GTPase Der and a nanobody: substitutions at the interface, one mutant at a time

The target is the GTPase Der (EngA-type G domain) from Caldicellulosiruptor saccharolyticus, numbered from 1 along the chain shown: PTVAIVGRPNVGKSTLFNRLIGERRAIVDDTPGITRDRIVGETEWRGITFNVIDTGGIEPYSEDIILKQMRRQAQFAIDMSDVIIFMVDGKTGLTDADREVANMLRVSKKPIVLAVNKIDNISEQPIIYEFYELGLSDPIPMSAEHGSGVGDVLDAVVSYFDKVG

The starting binder is a nanobody, also numbered straight along its chain rather than by an antibody scheme: QVQLVETGGGLVQAGGSLRLSCAASGNIGGVLLNGWYRQAPGKQRELVAAISGTGKIFYADSVQGRFTISRDNAKNAVYLQMNSLTPEDTAVYFCNAILRSPDGGLEPLKYWGQGTQVTVSS

Computed backbone of the complex, before any changes:
Amino acid sequence: PTVAIVGRPNVGKSTLFNRLIGERRAIVDDTPGITRDRIVGETEWRGITFNVIDTGGIEPYSEDIILKQMRRQAQFAIDMSDVIIFMVDGKTGLTDADREVANMLRVSKKPIVLAVNKIDNISEQPIIYEFYELGLSDPIPMSAEHGSGVGDVLDAVVSYFDKVG
Amino acid sequence: QVQLVETGGGLVQAGGSLRLSCAASGNIGGVLLNGWYRQAPGKQRELVAAISGTGKIFYADSVQGRFTISRDNAKNAVYLQMNSLTPEDTAVYFCNAILRSPDGGLEPLKYWGQGTQVTVSS
Repeated sequence: PTVAIVGRPNVGKSTLFNRLIGERRAIVDDTPGITRDRIVGETEWRGITFNVIDTGGIEPYSEDIILKQMRRQAQFAIDMSDVIIFMVDGKTGLTDADREVANMLRVSKKPIVLAVNKIDNISEQPIIYEFYELGLSDPIPMSAEHGSGVGDVLDAVVSYFDKVG
Repeated sequence: QVQLVETGGGLVQAGGSLRLSCAASGNIGGVLLNGWYRQAPGKQRELVAAISGTGKIFYADSVQGRFTISRDNAKNAVYLQMNSLTPEDTAVYFCNAILRSPDGGLEPLKYWGQGTQVTVSS
């Protein structure tokens, strides 16, 4: 199974990717369109092996406006992955770009795990309810930097593998 | 269209209890989130409690352990049981809903009730 991470620049996509891949299961993937940087890695959660794609890495130097980049990355994830982690920024809150990408993801009918990054403590948990406005899965609070909540995100991701396969 | 109507507010002595109800009418596509907010005079509206369509529940720290949110799907109603009330709980309480569009539209729809006054006397 293949899992793509989608989200605004600086939302923490590469931080999550690096945490999931670490140094133990990096893969050099020669798939066309994703071989320039090492944006694909293999990881494992609770005995289940899967590939992860950091969609931000497919255009590391793009000068396009953020929404155009996010749309292309979202479309790539829709086309190339089995499950999508849509990362949003819990400190910045919901943006118009997030809403636009959420519309694409909702129409696609692809399994979506909505991860609210940059949530470091329990007193910040109420802020995640604003992300229900995206009409996707239940928002899951996490911190890619500290690792809290990442297990909950991965539990949701692997729960979809039975449904897709 | 959907309308939300709050009931159950009123005047109560400190230490007392109230149960708020929020009934939804109209064509409901599907519940993503129900919430109760409150606004005291001169203050910003704040979230008190929320319950998702899948049953996940959230409470503000100030009400944790004293308030209980619940949902009756058959009646399209959401409740807030408020125990051990204090004068600081005095506010207008609003119910809120985030619903899937009934037309199969893509964007969820947000609705607010008109509010119900809760007054806690010392």

The structures here are computed models, and whether each change helps or hurts binding is likewise a computer prediction that no experiment has confirmed.

1. How does binding shift, if at all, when the starting nanobody takes the substitution G105L? It is predicted to shift upward, a plain improvement, so this mutant becomes the best design so far. Position 105 sits in the third binding loop, CDR3. The original Gly105 has no steady contact with the target. Leu105 reaches out to the target's Arg106, Val107 and Lys109, though it only grazes them. A likely reason is that leucine adds nonpolar surface where glycine, with no side chain, offers none.

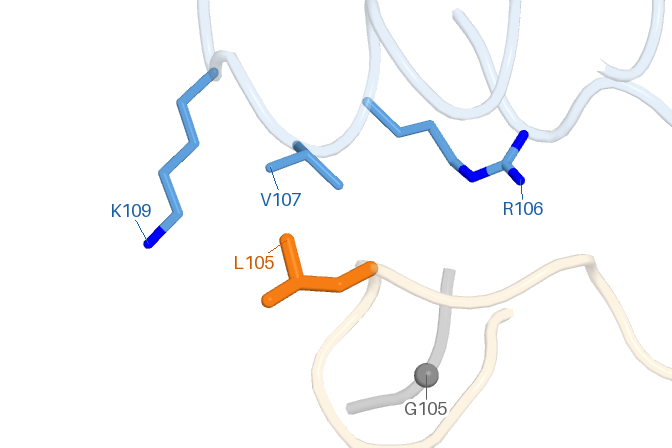
Close-up of G105L, with the old side chain in gray, the new one in orange and the target's Arg106, Val107 and Lys109 in blue. In every panel, a dashed line is a polar contact in that particular model; the discussion ignores those that don't recur across predictions.

2. Does combining T54N with L106Y reduce binding to the target? Yes, the model expects weaker binding than for the best design so far, which therefore stays as it was. Position 54 is in the second binding loop, CDR2, where the binder's Thr54 hydrogen-bonds to the target's Asp138. Asn54 keeps that bond and also packs against Asp138. In CDR3, the binder's Leu106 makes a backbone hydrogen bond to the target's Arg106, while Tyr106 has only a glancing contact there. The lost backbone bond may be what costs this mutant, but the two substitutions were made together and cannot be separated.

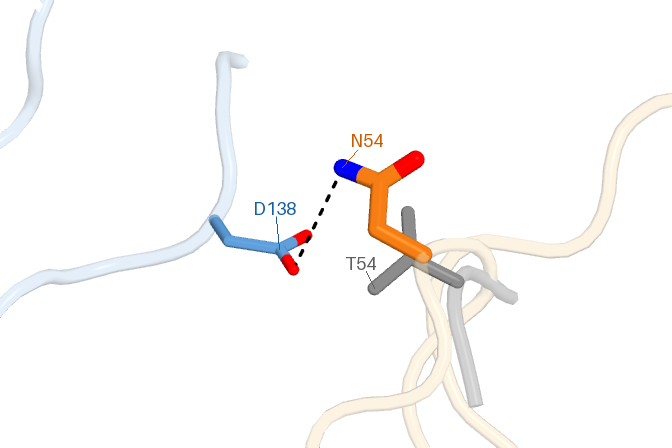
Close-up of T54N beside the target's Asp138.

3. Should you expect L105M together with E107L to boost binding? No, expect a decline: the pair is predicted to bind worse, and the best design so far is kept. Both positions are in CDR3. Leu105 lightly touches the target's Arg106, Val107 and Lys109, whereas Met105 keeps only the touch on Arg106. The binder's Glu107 lies loosely near Arg99, Asn103 and Arg106 of the target, and Leu107 instead packs on Arg99 alone. Both new side chains meet fewer target residues, which may explain the decline, though the pair does not show which one matters.

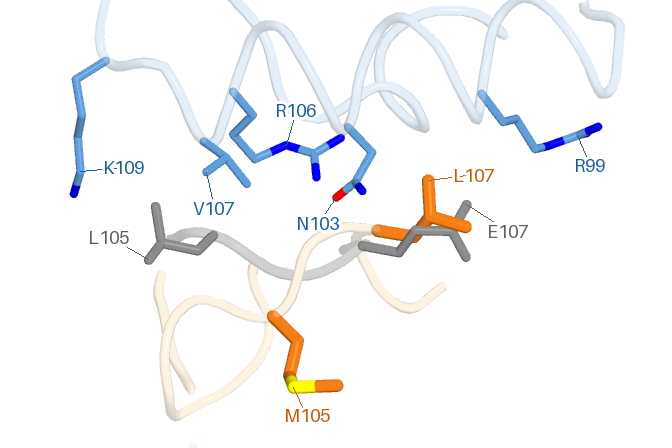
Close-up of L105M and E107L near the target's Arg99, Asn103, Arg106, Val107 and Lys109.

4. True or false: the F58P mutant and the best design so far bind the target about equally? False; the mutant is predicted to bind worse, and it is set aside. Phe58 sits at the end of CDR2 and packs against the target's Tyr129, a helix residue. Pro58 still packs there, so the list of contacts alone does not account for the drop. One plausible inference is that the aromatic ring matters: proline is smaller and has no ring to lay against a tyrosine.

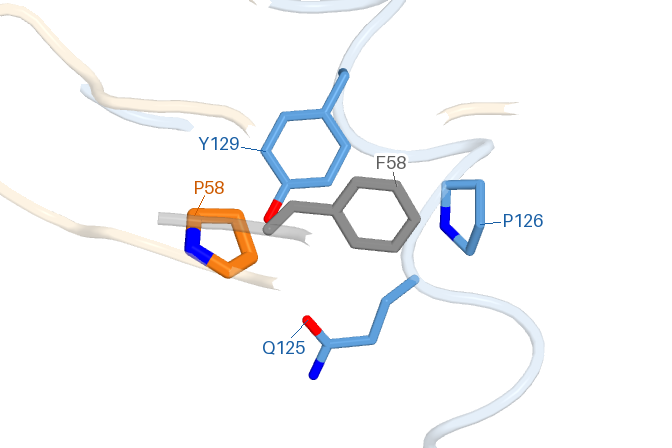
Close-up of F58P near the target's Gln125, Pro126 and Tyr129.

5. Can you tell how binding shifts, if at all, with the substitution N96Q? It is not expected to shift; the mutant ranks about level with the best design so far, which remains the one to build on. Residue 96 is near the start of CDR3. In this model neither Asn96 nor Gln96 has a steady contact with the target. The two side chains also share the same polar amide group, glutamine's being slightly longer, so a neutral result is unsurprising.

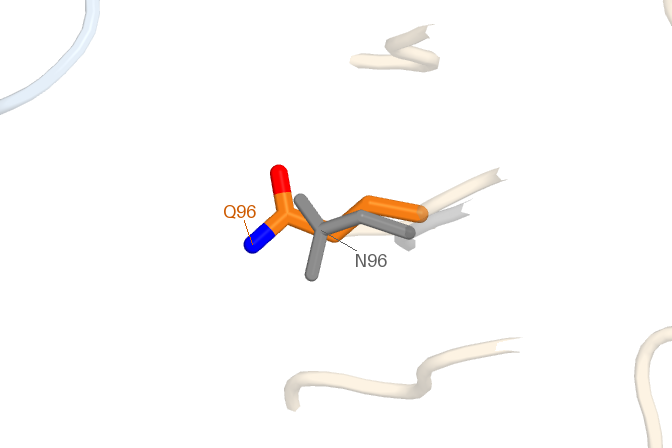
Close-up of N96Q, where no target residue is close enough to be drawn.

6. Does T54K reduce binding? No, predicted binding holds at about the same level, and the best design so far is unchanged. This is the CDR2 position that faces the target's Asp138. Thr54 hydrogen-bonds to that aspartate; Lys54 gives up the bond and merely brushes past it. The loss might have been expected to hurt. Perhaps lysine's positive charge, placed near a negatively charged aspartate, makes up for the missing bond.

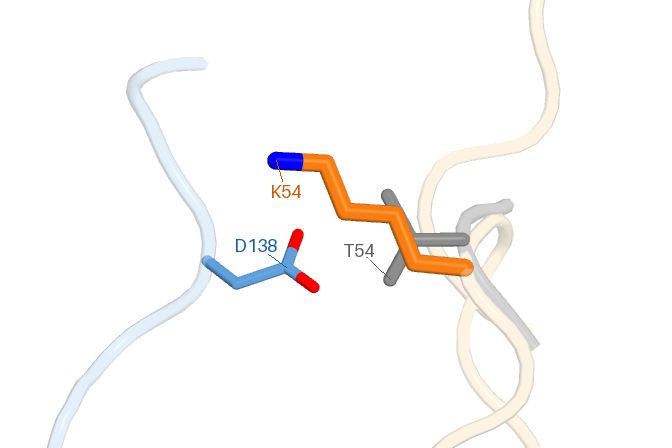
Close-up of T54K beside the target's Asp138.

7. Should you expect F58Y to boost binding? No, expect no change: the prediction puts this mutant level with the best design so far, which is kept. At this CDR2 position Phe58 packs on the target's Tyr129, and Tyr58 does the same. Tyrosine is essentially phenylalanine with a hydroxyl group added, so the aromatic ring is preserved. That fits the idea raised by proline at the same position, that the ring is the useful part.

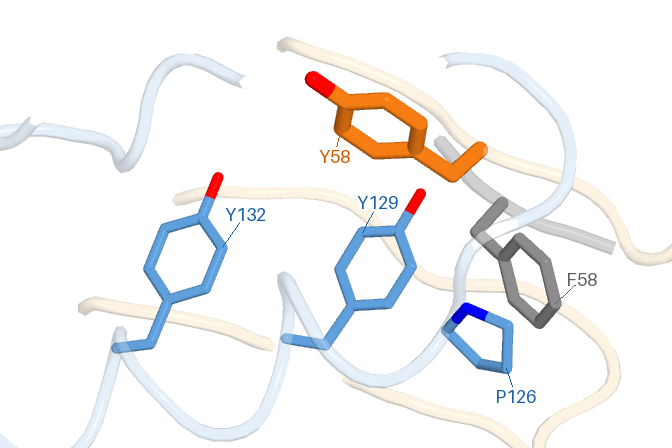
Close-up of F58Y near the target's Pro126, Tyr129 and Tyr132.

8. True or false: the L33G mutant and the best design so far bind about equally? False; the mutant is predicted to bind far better, and it becomes the new best. Residue 33 is in the first binding loop, CDR1. Leu33 packs its side chain on the target's Tyr129 and Tyr132. Gly33 has no side chain to pack, but its backbone hydrogen-bonds to Tyr129, and so do the backbones of its neighbors Asn34 and Gly35. The binder's Phe58 also gains packing on Ile128. Removing the bulky leucine probably lets this stretch of backbone come close to Tyr129, a trade the model strongly favors.

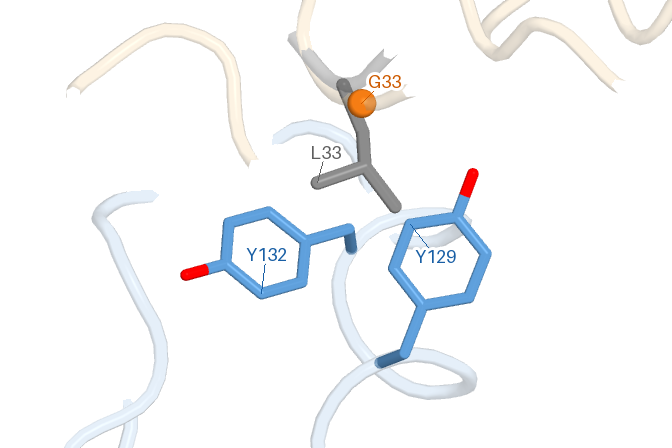
Close-up of L33G near the target's Tyr129 and Tyr132.

9. How does binding shift, if at all, when N96Q and L106G are made together? It is predicted to shift upward, a plain gain, and this double mutant is carried forward as the best design so far. In the current model Asn96 hydrogen-bonds to the target's Tyr129, and Gln96 keeps that bond. The binder's Leu106 only grazes the target's Arg106, while Gly106 makes a backbone hydrogen bond to it. Elsewhere, Leu32 now packs on Gly135 and Phe58 on Tyr129. The binder's Glu107 loses a salt bridge with Arg99, but Lys110 also moves away from that like-charged arginine. The new backbone bond may contribute to the gain. N96Q was neutral when tried alone, but in an earlier design, so the credit remains shared.

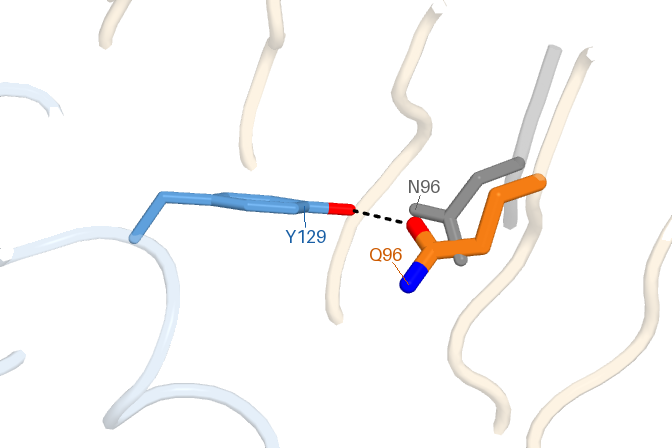
Close-up of N96Q beside the target's Tyr129.

10. Does the pair G33L and L105P reduce binding? Yes, and by a wide margin: the mutant is predicted to bind far worse, so the best design so far stands. In CDR1, Leu33 again packs on the target's Tyr129 and Tyr132, but the backbone hydrogen bonds from Asn34 and Gly35 to Tyr129 disappear, as does Ala50's packing on that tyrosine. In CDR3, Pro105 keeps the backbone bond to the target's Arg106 and swaps packing on Lys109 for packing on Val107. Lys56 even gains a salt bridge with Asp138. The bulk restored at position 33 probably accounts for the lost backbone bonds, although L105P came with it and its share is unknown.

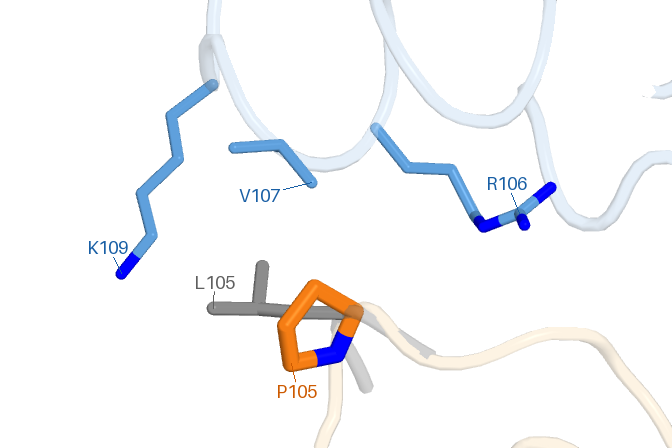
Close-up of L105P near the target's Arg106, Val107 and Lys109.

11. Should you expect S52Y to boost binding? No, expect a steep decline: this mutant is predicted to be far worse than the best design so far, which is retained. Ser52 is a small CDR2 residue that packs against the target's Tyr132. With Tyr52 the model no longer settles on a reliable placement of the binder, so there are no new contacts to interpret. Tyrosine is much larger than serine, and the likeliest inference is that this spot has no room for it.

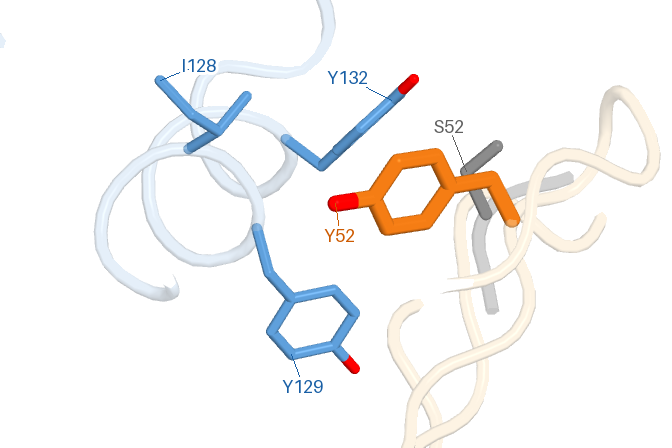
Close-up of S52Y near the target's Ile128, Tyr129 and Tyr132.

12. True or false: a mutant carrying both L32F and P108L binds about as well as the best design so far? False; it is predicted to bind far worse, and it is dropped. Leu32, in CDR1, packs on the target's Gly135. Pro108, in CDR3, packs on Glu133, Leu134 and Gly135, where a helix gives way to a loop. With both replaced, the model cannot place the binder with any certainty. All four side chains are nonpolar, so polarity is not the issue; a change of shape at this shared patch is a possible cause. Which substitution does the damage is not shown.

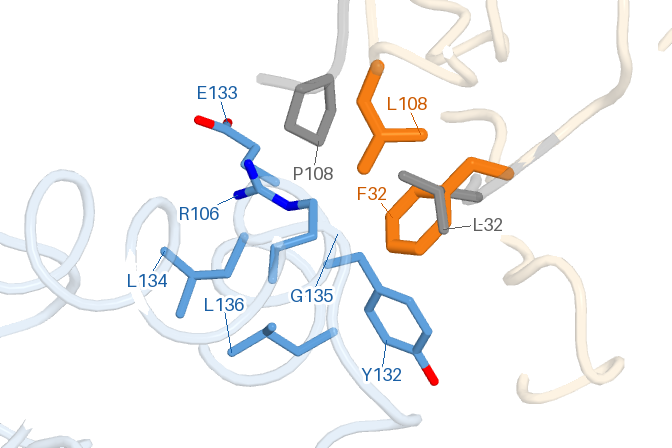
Close-up of L32F and P108L, laid onto the earlier design's pose, near the target's Arg106, Tyr132, Glu133, Leu134, Gly135 and Leu136.

13. What happens to binding, if anything, with I57H? Nothing much, according to the prediction: the mutant ranks about level, and the best design so far stays in place. Ile57 lies in CDR2 and makes only a faint contact with the target's Glu124. His57 has no steady contact at all. A side chain that contributes so little can probably be exchanged at little cost, even for one as different as histidine.

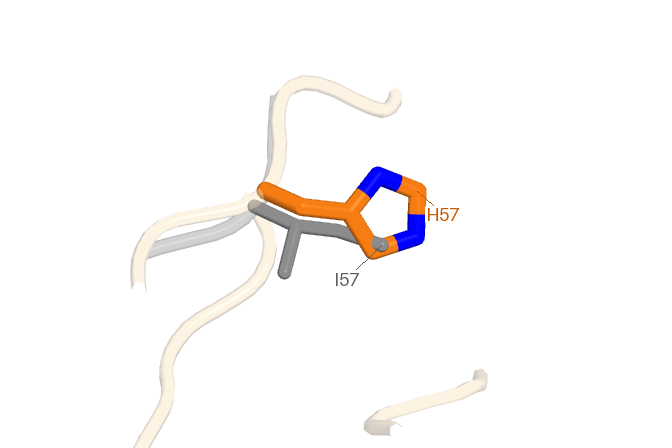
Close-up of I57H, where no target residue is close enough to be drawn.

14. Does L32K reduce binding? Yes, severely: the predicted drop is large, and the best design so far is kept. This substitution stands alone, so the effect belongs to position 32. Leu32 packs its nonpolar side chain on the target's Gly135. With Lys32 the model again fails to find a dependable placement. Lysine is long and charged, and it probably cannot replace a compact nonpolar contact against a glycine.

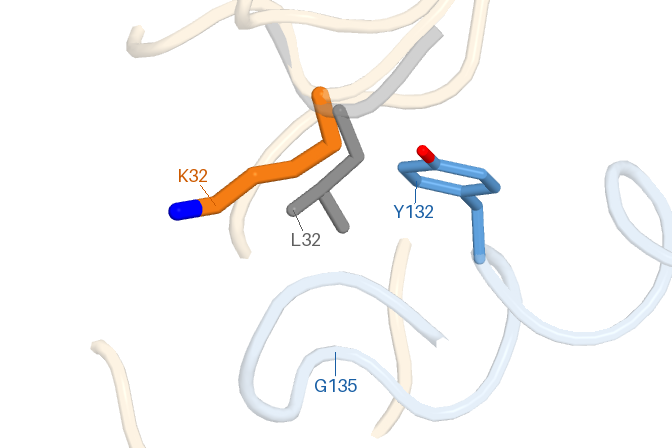
Close-up of L32K, laid onto the earlier design's pose, near the target's Tyr132 and Gly135.

15. Should you expect F58L plus I98L to boost binding? No, a decline is predicted, and the best design so far is not replaced. By this stage Phe58 packs on four target residues: Glu124, Ile128, Tyr129 and Tyr132. Leu58 keeps only Tyr129. In CDR3, Ile98 packs on Tyr129 and Glu133, while Leu98 packs on Tyr132 and Glu133. The binder's Glu107 gains a hydrogen bond to Asn103, which evidently does not compensate. Losing the broad aromatic ring at 58 is the likelier cause, in line with proline's result there, but I98L may contribute.

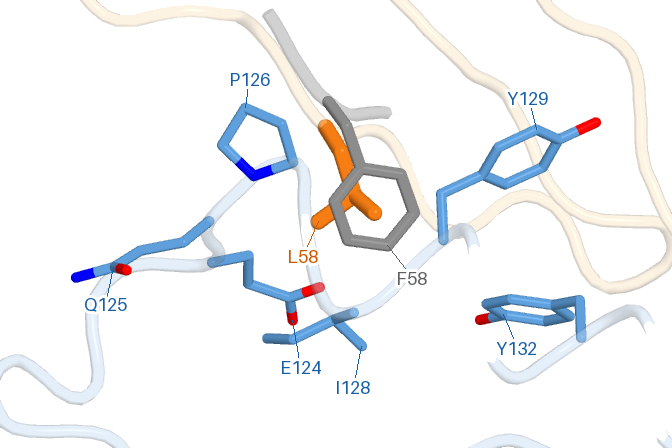
Close-up of F58L near the target's Glu124, Gln125, Pro126, Ile128, Tyr129 and Tyr132.

16. True or false: the N34R mutant and the best design so far bind about equally? True; no real difference is predicted, so the design carried forward does not change. Asn34, in CDR1, hydrogen-bonds to the target's Tyr129 through its backbone, and Arg34 does the same. Nearby, Gly35 loses its own backbone bond to Tyr129, and Phe58 exchanges packing on Glu124 for packing on Gln125. Because residue 34 makes its bond through the backbone, its side chain probably matters little.

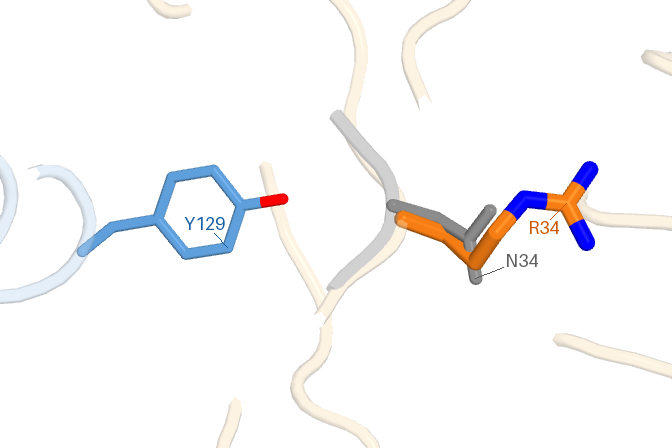
Close-up of N34R beside the target's Tyr129.

17. How does binding shift, if at all, with T54I and E107L together? It is predicted to shift downward, and the best design so far remains. Ile54 packs on the target's Asp138 but loses threonine's hydrogen bond to it. Leu107 touches only Arg106, where Glu107 lies loosely near Arg99, Asn103 and Arg106. Leu32 also loses its packing on Gly135. A nonpolar isoleucine is a poor match for a charged aspartate, which may be part of the reason, but the two substitutions are not separated.

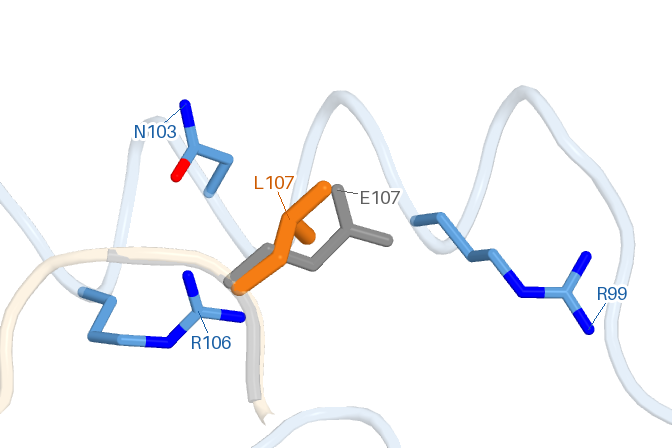
Close-up of E107L near the target's Arg99, Asn103 and Arg106.

18. Does E107P reduce binding? No, binding is predicted to hold at about the same level, and the best design so far is still the one to keep. Pro107 lightly touches the target's Asn103 and Arg106, much as Glu107 does, but without Arg99. The binder's Lys110 also stops packing on Glu133. Since Glu107's contacts are loose to begin with, its negative charge is probably not essential here.

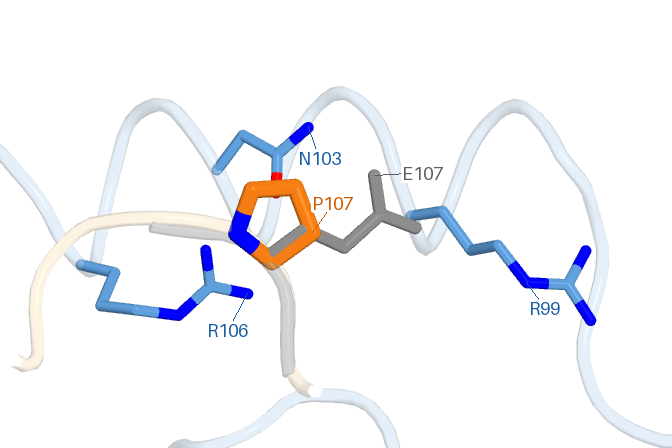
Close-up of E107P near the target's Arg99, Asn103 and Arg106.

The overall best is the mutant from the ninth round, which combines G105L, L33G, N96Q and L106G and is predicted to bind far better than the starting nanobody: QVQLVETGGGLVQAGGSLRLSCAASGNIGGVLGNGWYRQAPGKQRELVAAISGTGKIFYADSVQGRFTISRDNAKNAVYLQMNSLTPEDTAVYFCQAILRSPDGLGEPLKYWGQGTQVTVSS

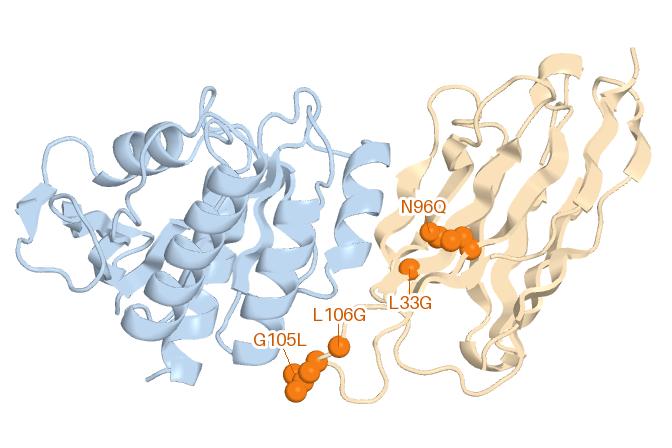
The whole final complex, with the target in pale blue, the binder in pale orange and the side chains that differ from the start as orange spheres.

What does this target want from a binder? The predictions favor a design centered on the target's Tyr129, with support from the neighboring helix and the loop after it. In CDR1, they favor glycine at position 33, where the backbones of residues 34 and 35 can then hydrogen-bond to Tyr129; the side chain at 34 appears free to vary. Position 32 calls for a nonpolar side chain against Gly135. Lysine there is predicted to be very damaging, and phenylalanine remains in doubt because it was tried only alongside P108L.

In CDR2, position 58 favors an aromatic ring: phenylalanine and tyrosine rank alike, proline ranks lower, and leucine ranked lower in a pair. Position 52 should stay small beside Tyr132. Position 54 faces Asp138 and accepts threonine or lysine, while asparagine and isoleucine appeared only in weaker pairs.

In CDR3, leucine at 105 is favored over glycine. Glycine at 106 belongs to a winning pair and bonds through its backbone to the target's Arg106. Position 107 tolerates proline, though leucine there was part of two weaker pairs. Arg100, bonded to Gly135's backbone, and Lys110, in a salt bridge with Glu133, look useful in the final model but were never varied. Pro108 was changed only in a pair, so its importance is likely rather than shown.

Above all, the predictions advise against bulk at positions 33 and 52 and against charge at position 32.